Student: The target is a bacterial antibiotic biosynthesis monooxygenase.

Target sequence: MEREVIAIWKVRASETERVLGLLPALAAQTRGEEGNIFYSVYRSETDPNEFILHECYADEHAADAHRKSDHYQNIVVAEIIPHLESRTVTVVKKLL

Starting minibinder: MREFLEELERVAREIEGEPFEEQETILARLLEGWRSALTPAEQREAIRAIREALARLAEAQGGPVVS

In silico complex, binder last:
Amino acid sequence: MEREVIAIWKVRASETERVLGLLPALAAQTRGEEGNIFYSVYRSETDPNEFILHECYADEHAADAHRKSDHYQNIVVAEIIPHLESRTVTVVKKLL
Amino acid sequence: MREFLEELERVAREIEGEPFEEQETILARLLEGWRSALTPAEQREAIRAIREALARLAEAQGGPVVS
């Protein structure tokens, strides 16, 4: 029922500082979504251009609403995705 | 701006069969390739156009999944 996601963004090195600057607004607005349970962003200590996102939404509709939101479209789609060398998104279930 | 919208429409049709995450990536990179040719006001309009194209692509993802 809950939709839990782990995403990994590898950012092109020349764009990493700009992307880093976008993350506070993205996180704040995502946490403001009615269906967001949590939204955590991590920066790799071994690759400064790599970010890991751990997200949880109340259900599939809440996860879909996140992707359709103004902040997702204006920040993630418009300003982040074009500068990623790679992007993975894995739907997960907590085992332990 | 007209040229961007024409290319957006053509690309969106070409990628209708791709997974949604790939559609997002392709259209986001299309915008990035055009940014230098667009004013800031045009870039905001282009973002709205991409949002609309992605919404249509989501609806066309093989129709109703569950009936």
């Amino acid at each position: 029922m809950e939709r839990e996601v782990i995403a990994i963004w590898k950012v092109r090195a020349s764009e990493t500082e700009r992307v880093l600057g976008l993350l506070p607004a993205l996180a704040a607005q995502t946490r403001g979504e009615e269906g967001n349970i949590f939204y955590s962003v991590y920066r790799s200590e071994t690759d400064p251009n790599e970010f890991i996102l751990h997200e949880c939404y109340a259900d599939e509709h809440a996860a879909d609403a996140h992707r359709k939101s103004d902040h997702y479209q204006n920040i993630v789609v418009a300003e982040i995705i074009p500068h990623l060398e790679s992007r993975t998104v894995t739907v997960v279930k907590k085992l332990l | 701006m007209r040229e961007f919208l024409e290319e957006l429409e053509r690309v969106a049709r070409e990628i209708e069969g791709e997974p949604f995450e790939e559609q997002e990536t392709i259209l986001a990179r299309l915008l990035e390739g055009w940014r230098s040719a667009l004013t800031p006001a045009e870039q905001r309009e282009a973002i709205r156009a991409i949002r609309e194209a992605l919404a249509r692509l989501a609806e066309a993802q093989g129709g109703p999944v569950v009936s």

Every structure and outcome here reflects a computed view of the interface, with nothing measured in a lab. What does p.Glu24Thr/p.Ala28Gly/p.Glu32Asp/p.Ile47Val do to the binder?

Tutor: It is expected to hurt. In the starting binder's second helix, Glu24 hydrogen-bonds to target Tyr72 and forms a salt bridge with target Arg87, while Ala28 and Glu32 cover the target's Val77, Ile81, Pro82 and His83. In the third helix, Ile47 meets target Ala78. The variant sits differently, against target Leu20, Ala25, Gln29 and Arg31. Shortening all four side chains probably spoils the original fit, so the starting design remains the current lead.

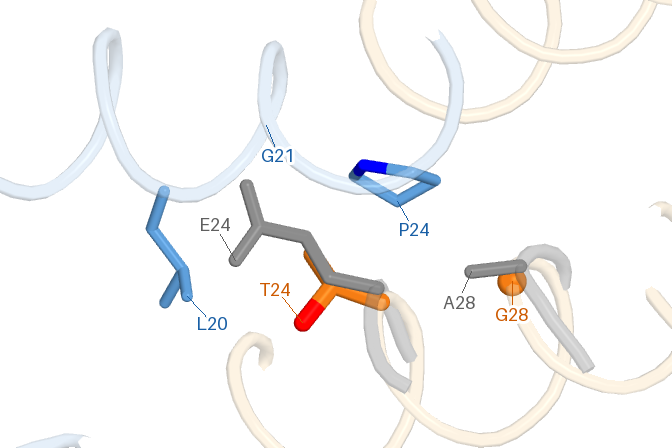
Binder mutations p.Glu24Thr/p.Ala28Gly near target Leu20, Gly21 and Pro24, with the old binder overlaid on the new pose, old side chains gray, new ones orange and target residues blue. Only one of the repeated predictions is pictured each time, with dashes for its possible hydrogen bonds; the text counts only contacts that most of the models share.

Student: And p.Ile47Val alone?

Tutor: That is predicted to be tolerated. Isoleucine rests against target Ala78, whereas valine, one carbon smaller, only grazes the target's Gln73, Asn74 and Ala78. Close packing here seems dispensable, but with no gain, the binder keeps Ile47.

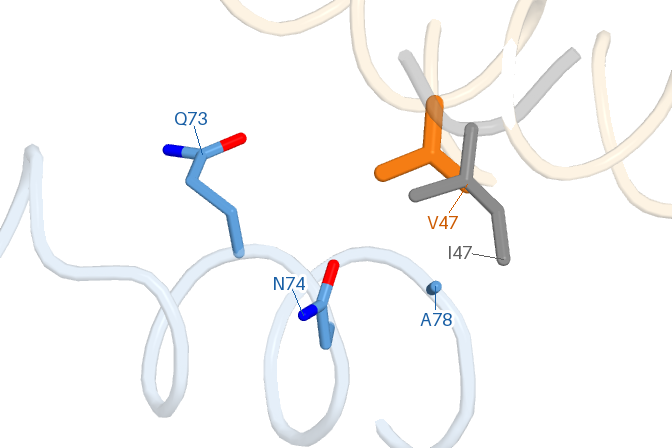
Binder mutation p.Ile47Val beside target Gln73, Asn74 and Ala78.

Student: What about p.Glu21Asp/p.Glu24Gln/p.Glu32Tyr/p.Ile47Thr?

Tutor: A large predicted loss, with no reliable placement on the target. Binder position 24 loses the charge that pairs with target Arg87, and the acid at 21, which brushes that arginine, gets shorter. A bulky ring replaces the glutamate on target Pro82 and His83, and polar threonine replaces the isoleucine on target Ala78. Any of these could contribute.

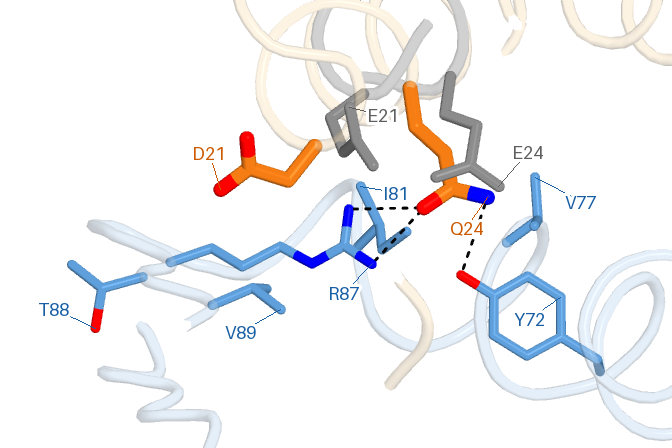
Binder mutations p.Glu21Asp/p.Glu24Gln with target Tyr72, Arg87 and Val89.

Student: How does p.Glu24Arg/p.Leu31Gln/p.Glu32Asp/p.Leu54Asp fare?

Tutor: It is predicted to be very damaging, and no convincing complex emerges. In the old arrangement, binder Arg24 would face a like charge in target Arg87. The binder's Leu31 lightly touches target Ala78, and its Leu54 skims target Gln73 and Val77. Making both polar may disturb that surface or the binder's own folding, though the four effects cannot be separated.

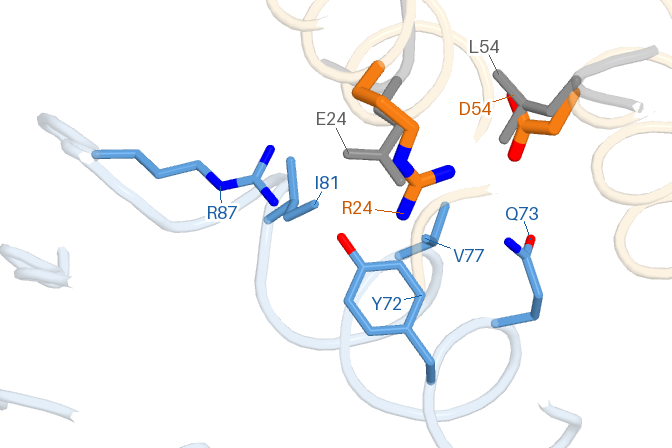
Binder mutations p.Glu24Arg/p.Leu54Asp, overlaid on the earlier pose, near target Tyr72, Gln73, Val77 and Arg87.

Student: What happens with p.Ile50Glu?

Tutor: It is expected to hurt badly, leaving the binder's position uncertain. Its Ile50, in the third helix, hardly reaches target Val77, so lost contacts do not explain this. Perhaps the side chain is largely buried, where a charge would be costly to strip of water.

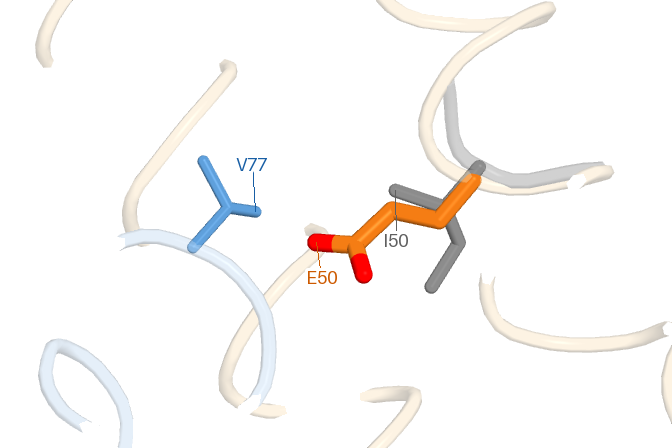
Binder mutation p.Ile50Glu on the earlier pose, beside target Val77.

Student: And p.Glu24Asp/p.Leu31Glu/p.Glu32Asn/p.Arg51Lys?

Tutor: The predicted loss is large, with no dependable binding arrangement. Binder Asp24 keeps its charge but may fall short of target Tyr72 and Arg87, while binder Glu31 would bring an acid near nonpolar target Ala78. The other mutations alter side chains lying against the target's Pro82 and His83, and its Asp70 and Gln73. No single one can be blamed.

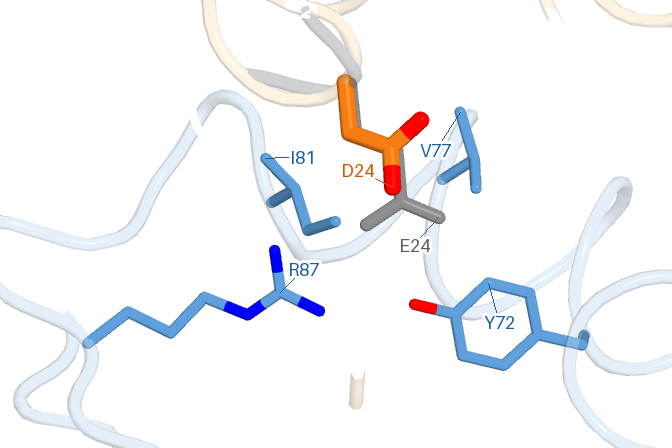
Binder mutation p.Glu24Asp on the earlier pose, with target Tyr72, Val77, Ile81 and Arg87.

Student: What does p.Ala55Asp do?

Tutor: It is expected to help. Ala55, in the binder's third helix, has no consistent partner, but aspartate forms a salt bridge with target Arg67 and lies against target Lys68. An acid plausibly suits this positive patch. The binder's Glu21, Glu24 and Leu31 also gain packing on the target's Val89, Val77 and Ala78, respectively, while binder Arg51 loses its packing on target Asp70. This becomes the current lead.

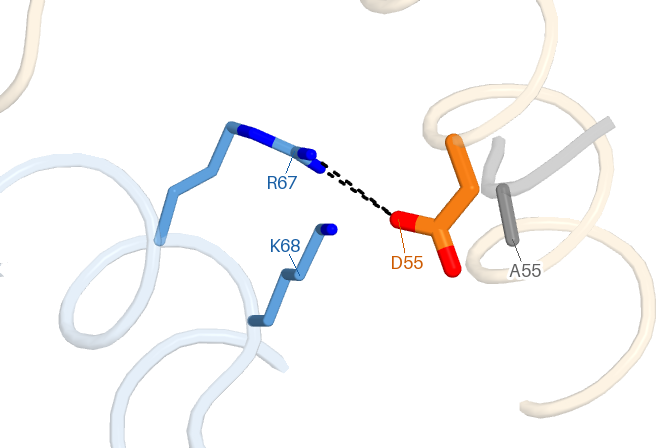
Binder mutation p.Ala55Asp with target Arg67 and Lys68.

Student: How about p.Phe20Tyr/p.Ala28His/p.Glu32Leu/p.Val65Tyr?

Tutor: That combination is predicted to be highly damaging, and cannot be placed with confidence. Binder Ala28 nestles among target Val77, Ile81 and Pro82, where histidine may not fit. But the mutations at 20, 32 and 65 also change side chains touching the target, at its Arg67, Pro82, His83 and Val89, so crowding at 28 is only one candidate.

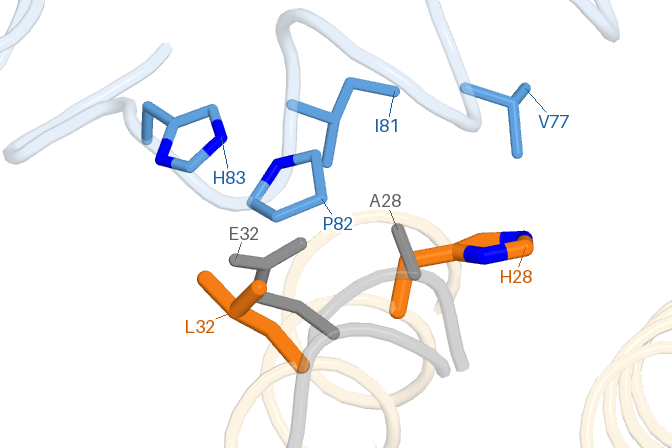
Binder mutations p.Ala28His/p.Glu32Leu near target Val77, Ile81, Pro82 and His83.

Student: And p.Gln43Arg?

Tutor: A large predicted gain. Gln43, in the binder's third helix, makes no lasting contact. Arginine hydrogen-bonds to the backbone of target Ala78 and forms a salt bridge with target Glu79, so its length and positive charge appear well matched to this helix end. Binder Arg35 gives up its own bond to that backbone, and the binder's tail loses hydrogen bonds to target Arg3 and Arg87. Even so, Arg43 joins Asp55 in the current lead.

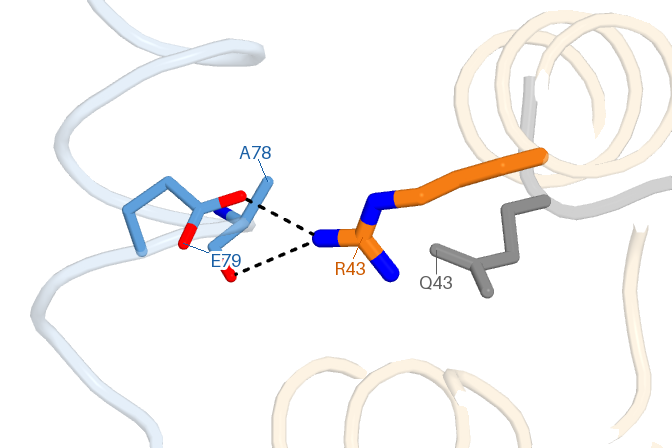
Binder mutation p.Gln43Arg with target Ala78 and Glu79.

Student: What comes of p.Val66Ala?

Tutor: No real change is predicted. Val66, in the binder's tail, touches target Tyr57, Ala63, His66 and Arg67. Alanine retains all but Arg67, which may be why it passes, although binder Val65 also slips off target Val5. The current lead stays.

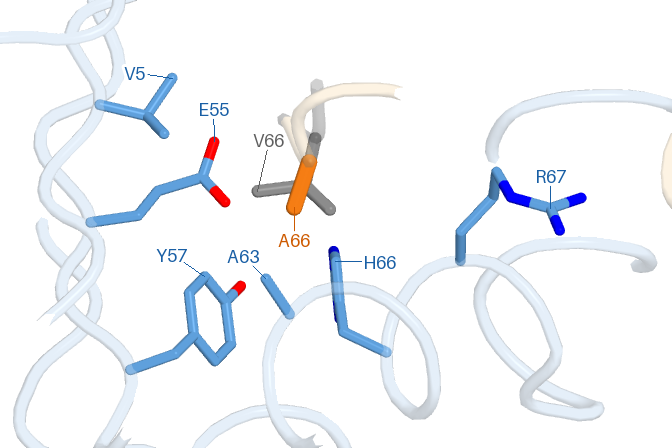
Binder mutation p.Val66Ala among target Tyr57, Ala63, His66 and Arg67.

Student: What about p.Asp55Trp?

Tutor: This one is expected to hurt. Tryptophan leans on target Asp64 and Lys68 but forfeits the salt bridge to target Arg67. Binder Ile47 picks up target Gln73, while binder Val65 leaves target Val5 and Val89. Added bulk seems a poor substitute for the charge pair, and the binder keeps Asp55.

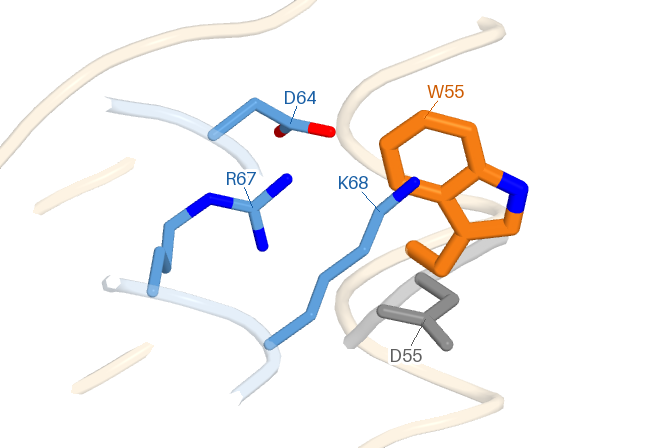
Binder mutation p.Asp55Trp beside target Asp64, Arg67 and Lys68.

Student: And p.Ala28Val?

Tutor: It is predicted to be severely damaging, with no trustworthy pose. Alanine's methyl group fits against target Val77, Ile81 and Pro82. Valine is also nonpolar, but its branched side chain probably needs more room than this spot offers, and it is less comfortable in a helix.

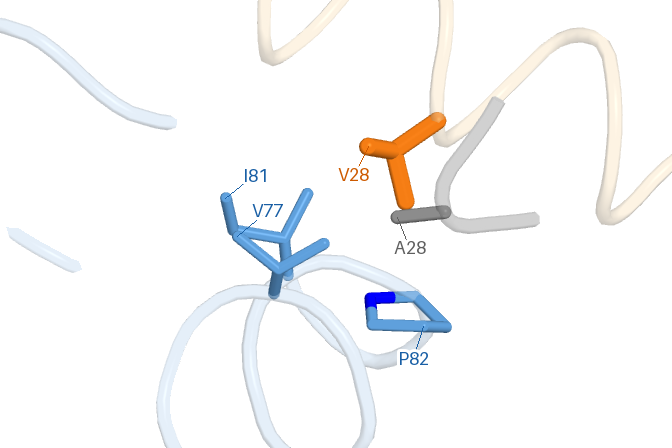
Binder mutation p.Ala28Val with target Val77, Ile81 and Pro82.

Student: How does p.Glu24Gln/p.Ala28Gly/p.Asp55Ala/p.Val66Pro compare?

Tutor: It brings a large predicted loss, and the complex is no longer well defined. The binder sheds the charges that pair with target Arg87 and Arg67, along with the methyl group at its position 28. Glycine may also loosen the helix and proline constrain the tail, but their shares are unknown.

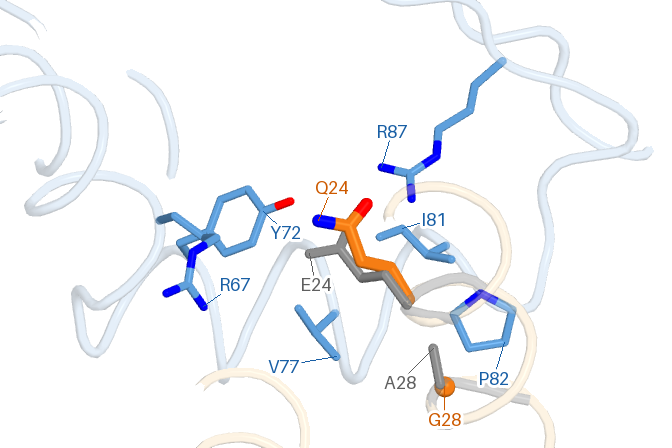
Binder mutations p.Glu24Gln/p.Ala28Gly on the earlier pose, near target Tyr72, Val77, Ile81, Pro82 and Arg87.

Student: What does p.Glu21Ala do?

Tutor: It is predicted to be neutral. Binder Glu21 touches target Val89 and makes a backbone hydrogen bond with target Arg87. Alanine only brushes that arginine, and binder Val65 also loses target Val89. These contacts seem to matter little, and the current lead is unchanged.

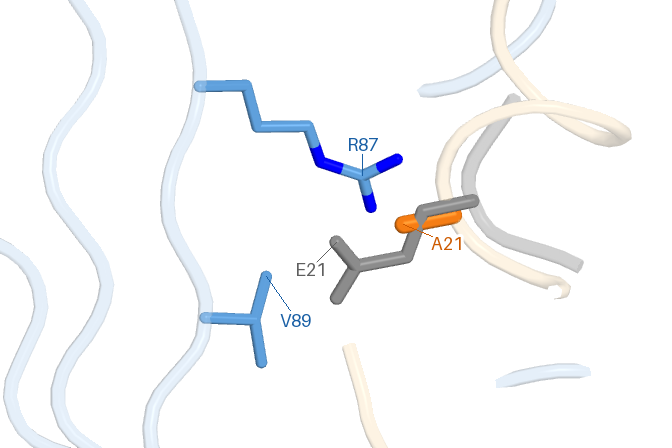
Binder mutation p.Glu21Ala near target Arg87 and Val89.

Student: And p.Ile50Val/p.Arg51Lys/p.Val65Asn/p.Val66Ala?

Tutor: Together they are predicted to be advantageous, and all four enter the current lead. Binder Val50 stays nonpolar and, like isoleucine, just reaches target Val77. Binder Lys51 keeps contact with target Gln73 but trades arginine's salt bridge to target Asp70 for packing on target Lys68. Binder Ile47 also gains target Gln73. Meanwhile, tail positions 65 and 66 let go of the target, including its Val5, Tyr57 and Val89. The contacts do not clearly explain the gain, and no one mutation can take the credit.

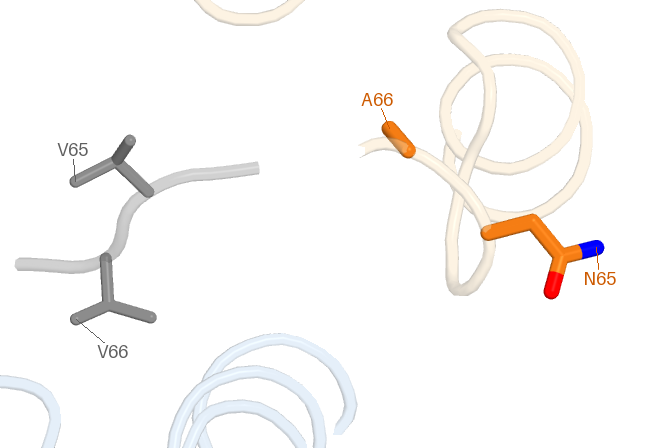
Binder mutations p.Val65Asn/p.Val66Ala, with the old binder overlaid on the new pose and no target residue near enough to draw.

Student: What about p.Arg29Phe/p.Leu31Gln/p.Ile47Leu/p.Asp55Glu?

Tutor: That is expected to hurt greatly, and no credible placement remains. Phenylalanine cannot reproduce binder Arg29's hydrogen bond to the backbone of target Leu84. The mutations at 31 and 47 alter side chains resting on target Ala78, and a longer acid at 55 may meet target Arg67 less well. The cause is unresolved, and none is kept.

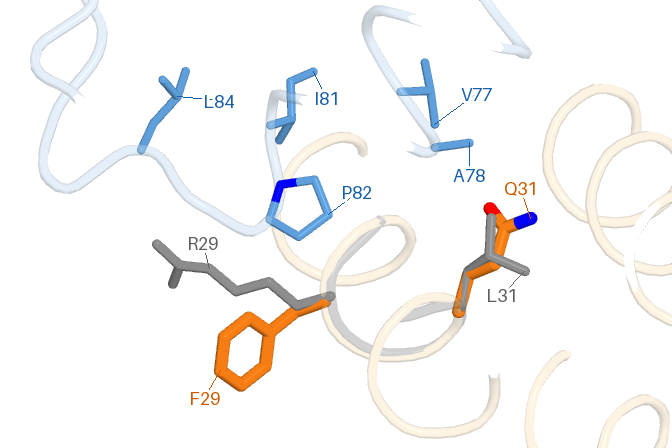
Binder mutations p.Arg29Phe/p.Leu31Gln on the earlier pose, with target Ala78, Pro82 and Leu84.

Student: Which design is best overall?

Tutor: The one carrying p.Gln43Arg/p.Ile50Val/p.Arg51Lys/p.Ala55Asp/p.Val65Asn/p.Val66Ala, a large predicted gain over the start.

Its sequence: MREFLEELERVAREIEGEPFEEQETILARLLEGWRSALTPAERREAIRAVKEALDRLAEAQGGPNAS

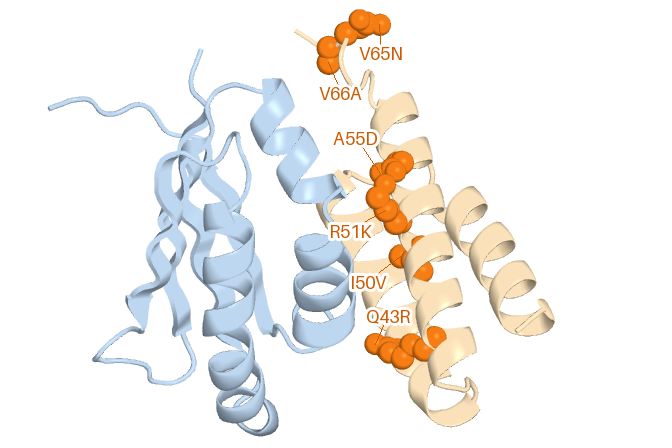
The whole final complex, with the target pale blue, the binder pale orange and side chains that differ from the start as orange spheres.

Student: So what does this target want from a binder?

Tutor: The predictions favor a snug nonpolar center flanked by matched charges. The clearest evidence supports a small alanine at binder position 28 against target Val77, Ile81 and Pro82, an arginine at 43 for target Ala78 and Glu79, and an aspartate at 55 for target Arg67.

The favored binder also keeps Glu24 for target Tyr72 and Arg87, Arg29 for the target's Leu84 backbone, Leu31 on target Ala78, and Glu32 on target Pro82 and His83. These change only in combinations, so their individual importance is less certain. Binder positions 21, 47 and 66 accept smaller side chains, and the tail's contacts appear optional. The predictions argue against branched bulk at binder position 28, an acid in place of the nonpolar residue at 50, and trading the charge at 55 for a large ring.